User: The target is chorismate mutase from Actinomycetes.

Target sequence: MRISTPLTGTLIAAAALLASPGPAAAAPAPTDLKPVAALSAERLATADLVAAAKWGTDSPIDDPAREQQVLDSVAAQAQQAGADPDEVRRVFRDQIEANKTVQRGLYLRWTAHPDQAPTTKPDLGVVRQKINRINTDLVTALADSTPLRTRPTCEPELALAVVEVHHERHPDLLHTGALVRSLASVCR

Starting binder: QEEREEEFEELLEEMIEELYEELVEFFEEIEDLGEEVREKKFEFLAEIAEWILKFIIKIIQVFREFRQ

Backbone model:
């Protein structure tokens, strides 16, 4: 039975780490891809805010200048973190395209069901500040997970992370498809 | 290893059930829409469904390799 697996050694080590007063406890290296999948889901939730900010305006969903700014920024952050900047650019192209897909899906929903359309308009600048913070966290998570992402077990671990995030957030069909799309380049 | 596989199967089944319920609701809803709106929603859904289907197929392939 799985429950009978001896976890005593792991529990003691975790307790010792928590009990150590410490100037130097670095965050532990990730043991799974959950942080990457969870941050991607958090980033996708901002698509709802971006769509609400643009709804009823002539602002297009495609914003090449903003998209390029994001790609350049995350590539620079990846280089500073010791991650491959081209690889991180590919991941973030997926993140951007998935975010835009959510926005398009919400526009279709609100056009068909105007009573579901947003009644408040978030400040796009504030939303972009939130996106920038998530981008930084995601670059860090990608850099920290490089050993996991380069293993042959990356795909099953990523799939587990996605289903775990789905269990926690219960995203609808649109956001689930976008989550899958957003993670297309995470495994090498 | 077996514990993670069993938990994974349970969570995957839950995910598939939730997505299936949403697909059923979508098809029930589109019967009442005008043709132009229905066509646009169906085309968009097909794109989303393709991504989800490819993901599920990949999961099944990975799972089949671990169990036979």
């Amino acid at each position: 039975m799985r429950i009978s697996t001896p976890l005593t050694g792991t529990l003691i080590a975790a307790a010792a780490l928590l009990a150590s007063p410490g100037p130097a406890a670095a965050a532990p290296a990730p043991t799974d891809l959950k942080p990457v999948a969870a941050l991607s889901a958090e980033r996708l939730a901002t698509a709802d805010l971006v769509a609400a900010a643009k709804w009823g305006t002539d602002s297009p969903i495609d914003d090449p200048a903003r998209e390029q700014q994001v790609l350049d920024s995350v590539a620079a952050q990846a280089q500073q973190a010791g991650a491959d900047p081209d690889e991180v650019r590919r991941v973030f192209r997926d993140q951007i395209e998935a975010n835009k897909t959510v926005q398009r899906g919400l526009y279709l929903r609100w056009t068909a069901h105007p009573d579901q359309a947003p009644t408040t308009k978030p400040d796009l600048g504030v939303v972009r500040q939130k996106i920038n913070r998530i981008n930084t966290d995601l670059v860090t998570a990608l850099a920290d997970s490089t050993p996991l992402r380069t293993r042959p077990t990356c795909e099953p671990e990523l799939a587990l992370a996605v289903v775990e995030v789905h269990h926690e957030r219960h995203p609808d069909l649109l956001h689930t498809g976008a989550l899958v799309r957003s993670l297309a380049s995470v495994c090498r | 290893q077996e514990e993670r596989e069993e938990e994974f199967e349970e969570l995957l089944e839950e995910m598939i059930e939730e997505l299936y319920e949403e697909l059923v609701e979508f098809f029930e809803e589109i019967e009442d829409l005008g043709e132009e709106v229905r066509e646009k929603k169906f085309e968009f859904l097909a794109e989303i469904a393709e991504w989800i289907l490819k993901f599920i197929i990949k999961i099944i392939q990975v799972f089949r390799e671990f169990r036979q």

Expert: All structures and binding outcomes here are computed predictions, not measurements.

User: What does K40Q do to the binder?

Expert: It is predicted to be tolerated, with no real change in rank. Lysine and glutamine alike only graze target L108 from helix 2. The starting design remains the template, the best design so far.

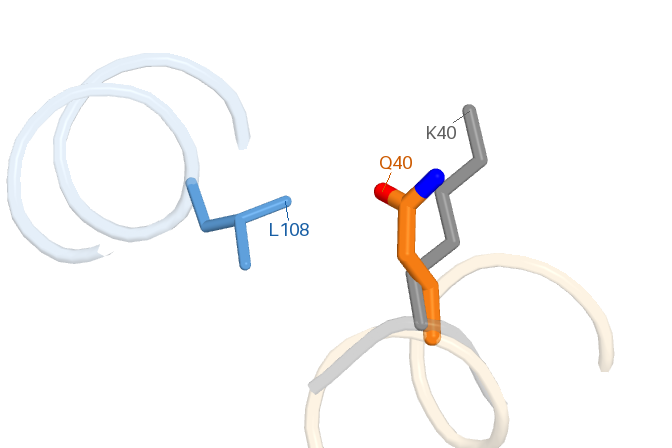
K40Q beside target L108, with the old side chain gray, the new one orange and the target blue. In every panel, a dashed line is a polar contact in that particular model; the description keeps to bonds found in a majority of the models.

User: What about E29K/I52M/F55N?

Expert: It ranks far lower. In the template, E29 hydrogen-bonds to target H113, I52 rests on target L173, T176 and G177, and F55 covers target A159, V162 and V180. The variant cannot be placed reliably. Polar asparagine may suit that hydrophobic patch poorly, but no substitution is isolated.

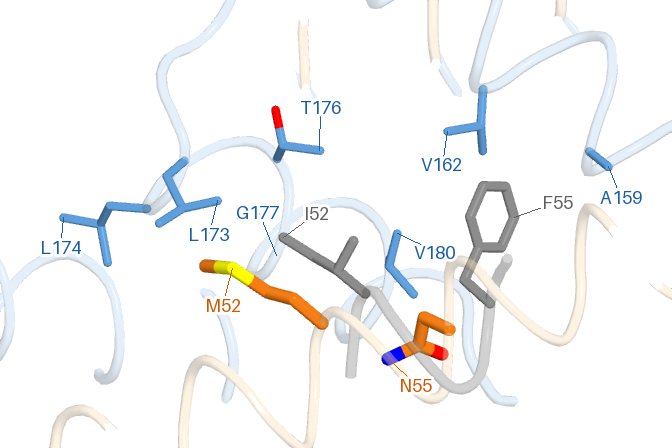
F55N and I52M overlaid on the template's pose, near target A159, V162, L173, T176 and V180.

User: And E14T/E22F?

Expert: Predicted affinity is much lower. T14 loses the hydrogen bond to target H167. F22 still touches target L173, but its ring cannot hydrogen-bond to that residue's backbone, and contact with target D172 goes. The binder shifts, and its M15 leaves target V163 and H166.

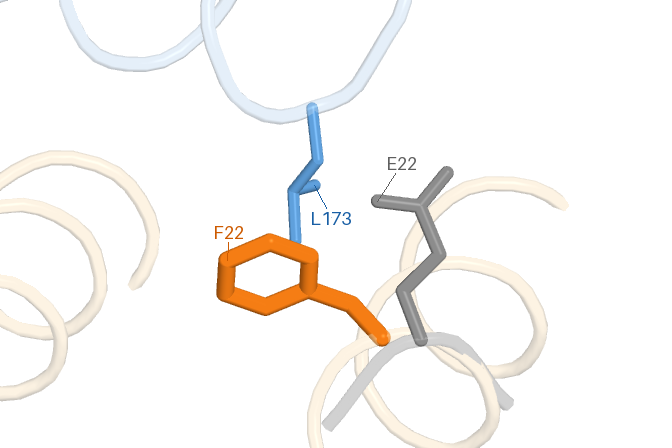
E22F beside target L173.

User: How does M15D/E18P/L19Y fare?

Expert: It is a far poorer predicted binder, with no dependable pose. In the template, M15 lies against target V163 and H166, E18 hydrogen-bonds to target H170, and L19 meets target L173 and T176. A buried charge, a proline within helix 1 or a bulkier ring could each be responsible.

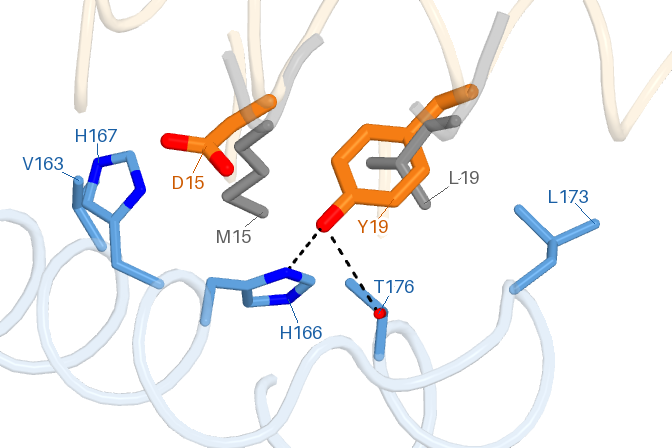
L19Y and M15D with target V163, H166, H167, L173 and T176.

User: What happens with E2Q?

Expert: The rank is about the same. Neither side chain, at the start of helix 1, keeps contact with the target.

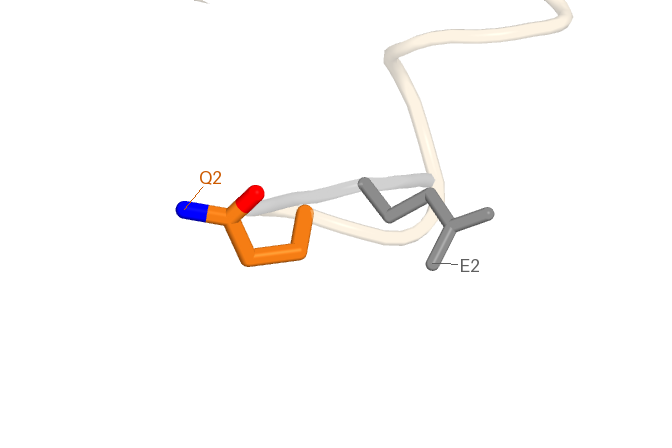
E2Q, with no target residue close enough to draw.

User: And E3D?

Expert: This is predicted to be tolerated, and the template stays. The shorter acid, like the original, has no lasting target contact.

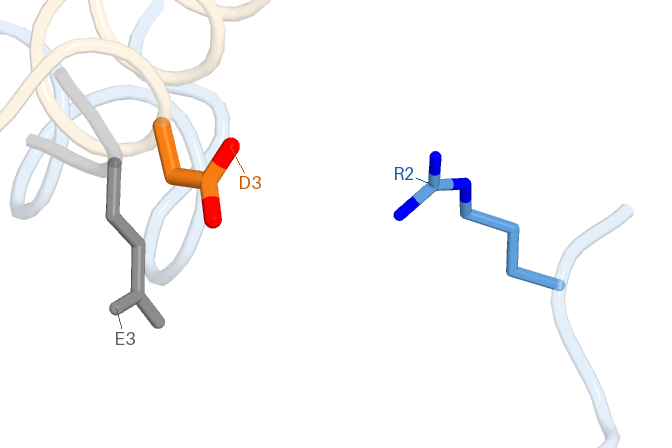
E3D with target R2.

User: What does F8L/F66R do?

Expert: It ranks higher and becomes the template. F8 lies on target A159, L160 and V163, whereas the smaller L8 meets L160 and E164. Position 66 leaves target P156 and only brushes L160. Binder R4 gains a salt bridge to target E164, while binder E29 loses target H113. The new charge pair may help, but neither substitution can be credited alone.

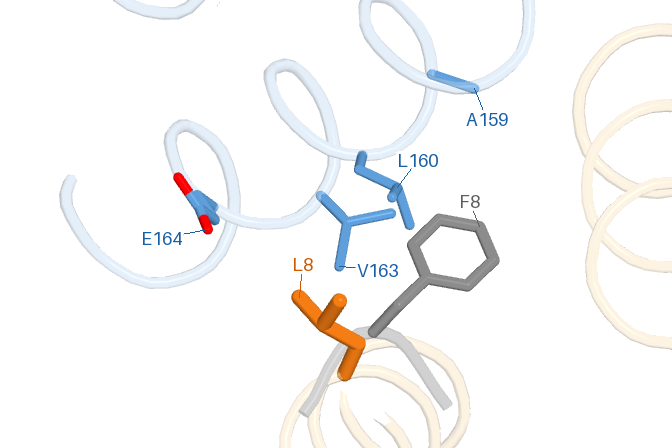
F8L among target A159, L160, V163 and E164.

User: How about L11V/L19H/I59M?

Expert: Predicted affinity is lower. H19 adds hydrogen bonds to target H166, T176 and the L173 backbone, and V11 and M59 broaden their contacts. However, binder E14 and E18 lose their hydrogen bonds to target H167 and H170, and binder E22 approaches the like charge of target D172. These costs may outweigh the gains.

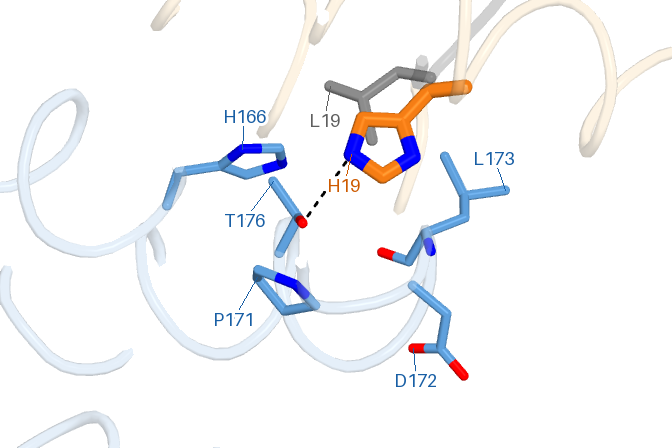
L19H with target H166, P171, D172, L173 and T176.

User: What comes of the E9T trial?

Expert: It ranks lower. Neither residue holds a target contact, so the contacts do not explain this. Threonine's weaker preference for helices is one possibility.

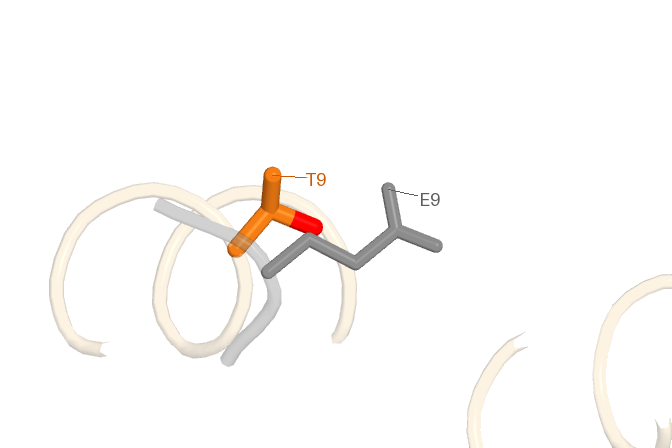
E9T, with no target residue near enough to show.

User: And L11K?

Expert: This is predicted to be advantageous and is carried forward. Lysine keeps leucine's contact with target H167 and adds a salt bridge to target E164, so its long, positively tipped chain seems to suit both neighbors. Binder L12 and E29 also regain target V163 and H113, respectively, while binder L8 leaves target L160.

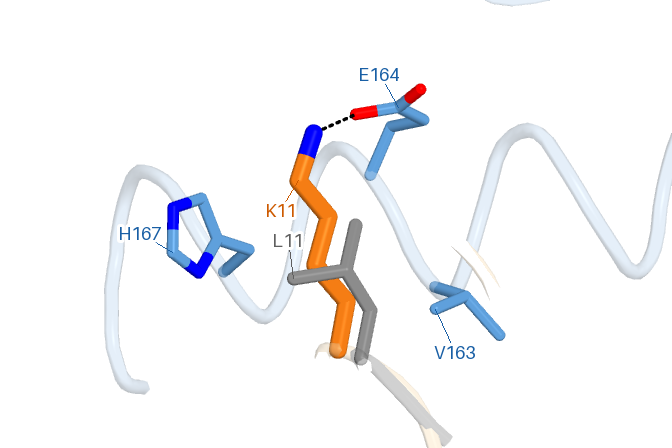
L11K beside target V163, E164 and H167.

User: What about E29Y/W51Y?

Expert: The variant ranks far lower. Y29 loses the hydrogen bond to target H113. W51 spans target T101, G177 and R181, whereas Y51 reaches V180 and R181. The pose moves, and binder L19 loses target L173. The smaller ring may fit differently, though either substitution could contribute.

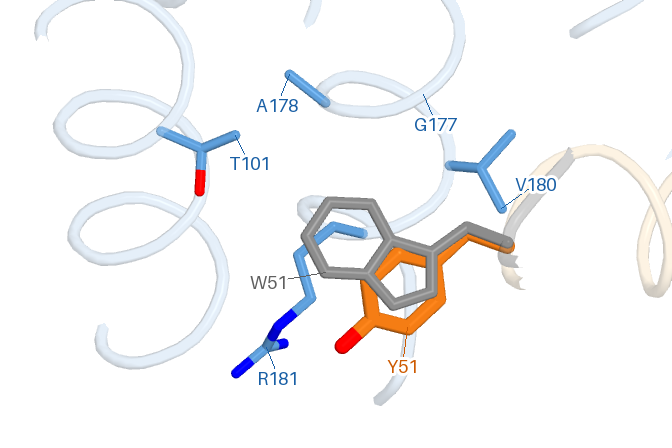
W51Y among target T101, G177, A178, V180 and R181.

User: How does M15E do?

Expert: It is predicted to be severely damaging. Glutamate keeps methionine's contacts with target V163 and H166 and even hydrogen-bonds to the latter. But the binder shifts, and its K11 loses target E164 and H167. A charge probably fits poorly beside the target's hydrophobic V163, consistent with the trial containing M15D.

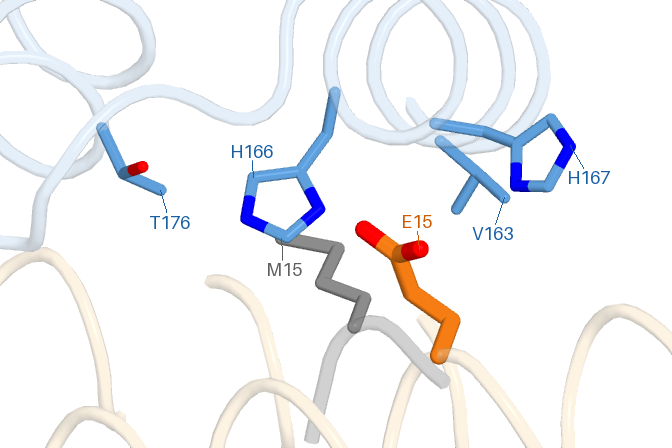
M15E with target V163, H166, H167 and T176.

User: And L33H?

Expert: It is a poorer predicted binder. From the binder's loop, L33 leans on target A112. Histidine loses that contact, and binder E18 comes off target H166, suggesting that this small hydrophobic contact helps seat the binder.

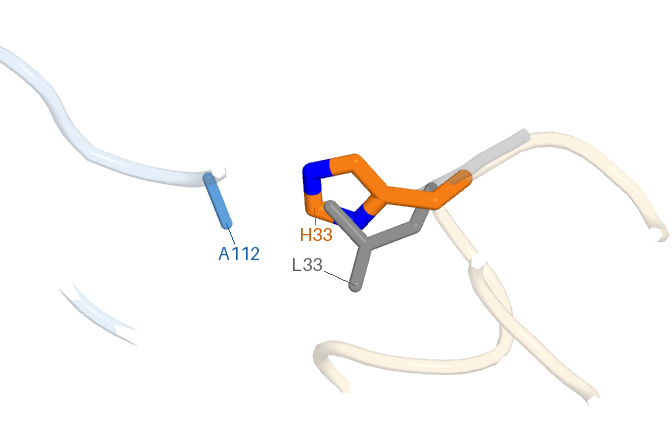
L33H beside target A112.

User: What does V62A do?

Expert: Predicted affinity is lower. Alanine still touches target P156 and L160 from helix 2, but presumably fills the space less well than valine. Binder I59 loses target A159, although binder R66 settles against target L160.

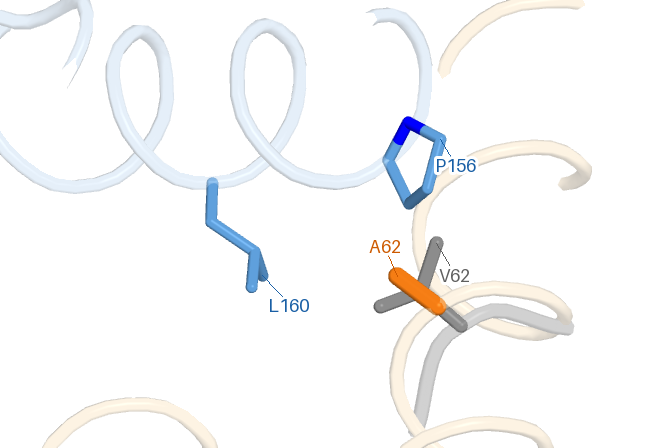
V62A with target P156 and L160.

User: How about E13K/E22Q/I59A?

Expert: This is a better predicted binder and the new template. Position 13 stays off the target. Q22 keeps glutamate's contacts with target D172 and L173, including the backbone hydrogen bond, plausibly without the repulsion from D172. A59 largely gives up isoleucine's contacts with target A159, L160 and V163, while binder L23 and I48 gain target L173 and L174, respectively. The substitutions' separate effects are unknown.

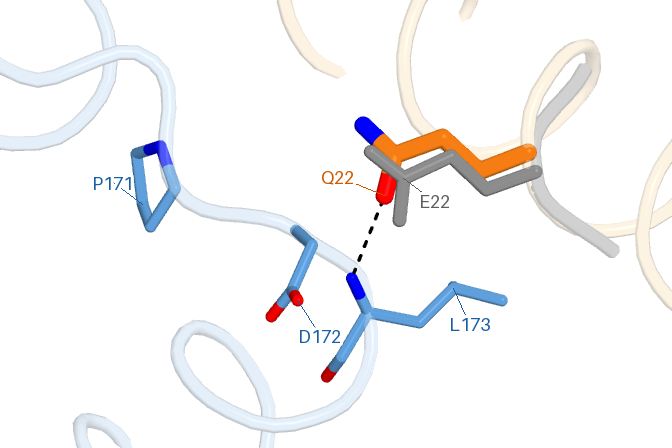
E22Q beside target P171, D172 and L173.

User: And L12I/L23E/I48A?

Expert: It ranks lower. I12 only skims target V163, E23 brings a charge against target L173, and A48 trades target L174 for L173. Helix 1 makes new contacts near its start, but its K11 and E14 lose target H167. Poorer hydrophobic packing is a plausible cause.

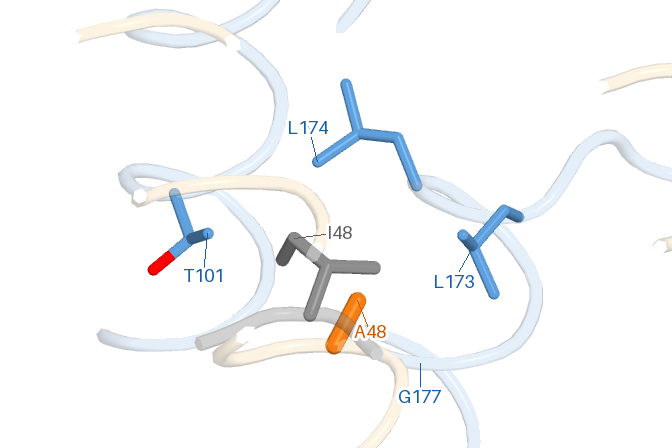
I48A among target T101, L173, L174 and G177.

User: What happens with E29D/W51E/K58L?

Expert: The combination is predicted to be tolerated, leaving the template unchanged. D29 stays on target H113 and adds a hydrogen bond. E51 loses most of tryptophan's packing, L58 swaps a salt bridge with target E155 for contact with target A159, and binder L33 picks up target A112. Gains may offset losses, so tryptophan is not indispensable in this setting.

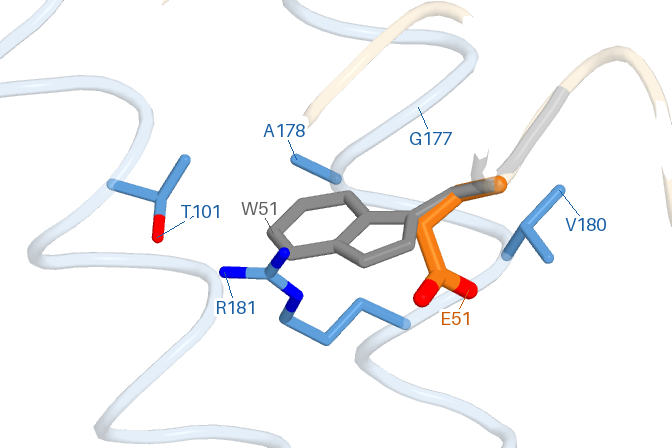
W51E with target T101, G177, A178, V180 and R181.

User: Which design is best overall?

Expert: The template carrying F8L/L11K/E13K/E22Q/I59A/F66R ranks far higher than the start, and its interface is predicted with confidence.

Final binder: QEEREEELEEKLKEMIEELYEQLVEFFEEIEDLGEEVREKKFEFLAEIAEWILKFIIKAIQVFRERRQ

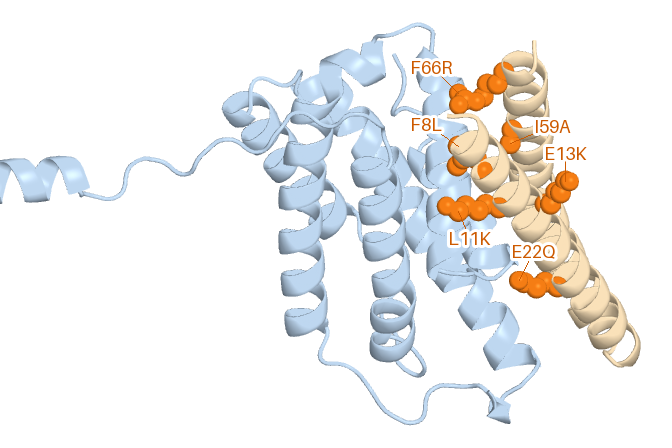
The final complex, with the target pale blue, the binder pale orange and side chains that differ from the start as orange spheres.

User: What does this target want from a binder?

Expert: The predictions favor a hydrophobic face built from both binder helices. On helix 1, L12 and M15 cover target V163, while L19 and L23 cover target L173. On helix 2, F44 and I48 meet target L174, I52 meets target T176, F55 lies across target A159, V162 and V180, and V62 sits on target P156 and L160. Single substitutions favor methionine over glutamate at binder position 15, leucine over histidine at 33 and valine over alanine at 62. Support for the rest of this face comes from contacts or combined substitutions.

Around it, the predictions favor matching polar groups: positive binder residues at 4 and 11 near target E164, hydrogen-bonding ones at 14 and 18 for target H167 and H170, and probably a neutral amide at 22 beside target D172.

They suggest avoiding acidic or small polar side chains in the middle of the hydrophobic face, proline within a helix, and threonine at binder position 9. New hydrogen bonds do not appear to pay when they come at the expense of existing contacts along helix 1.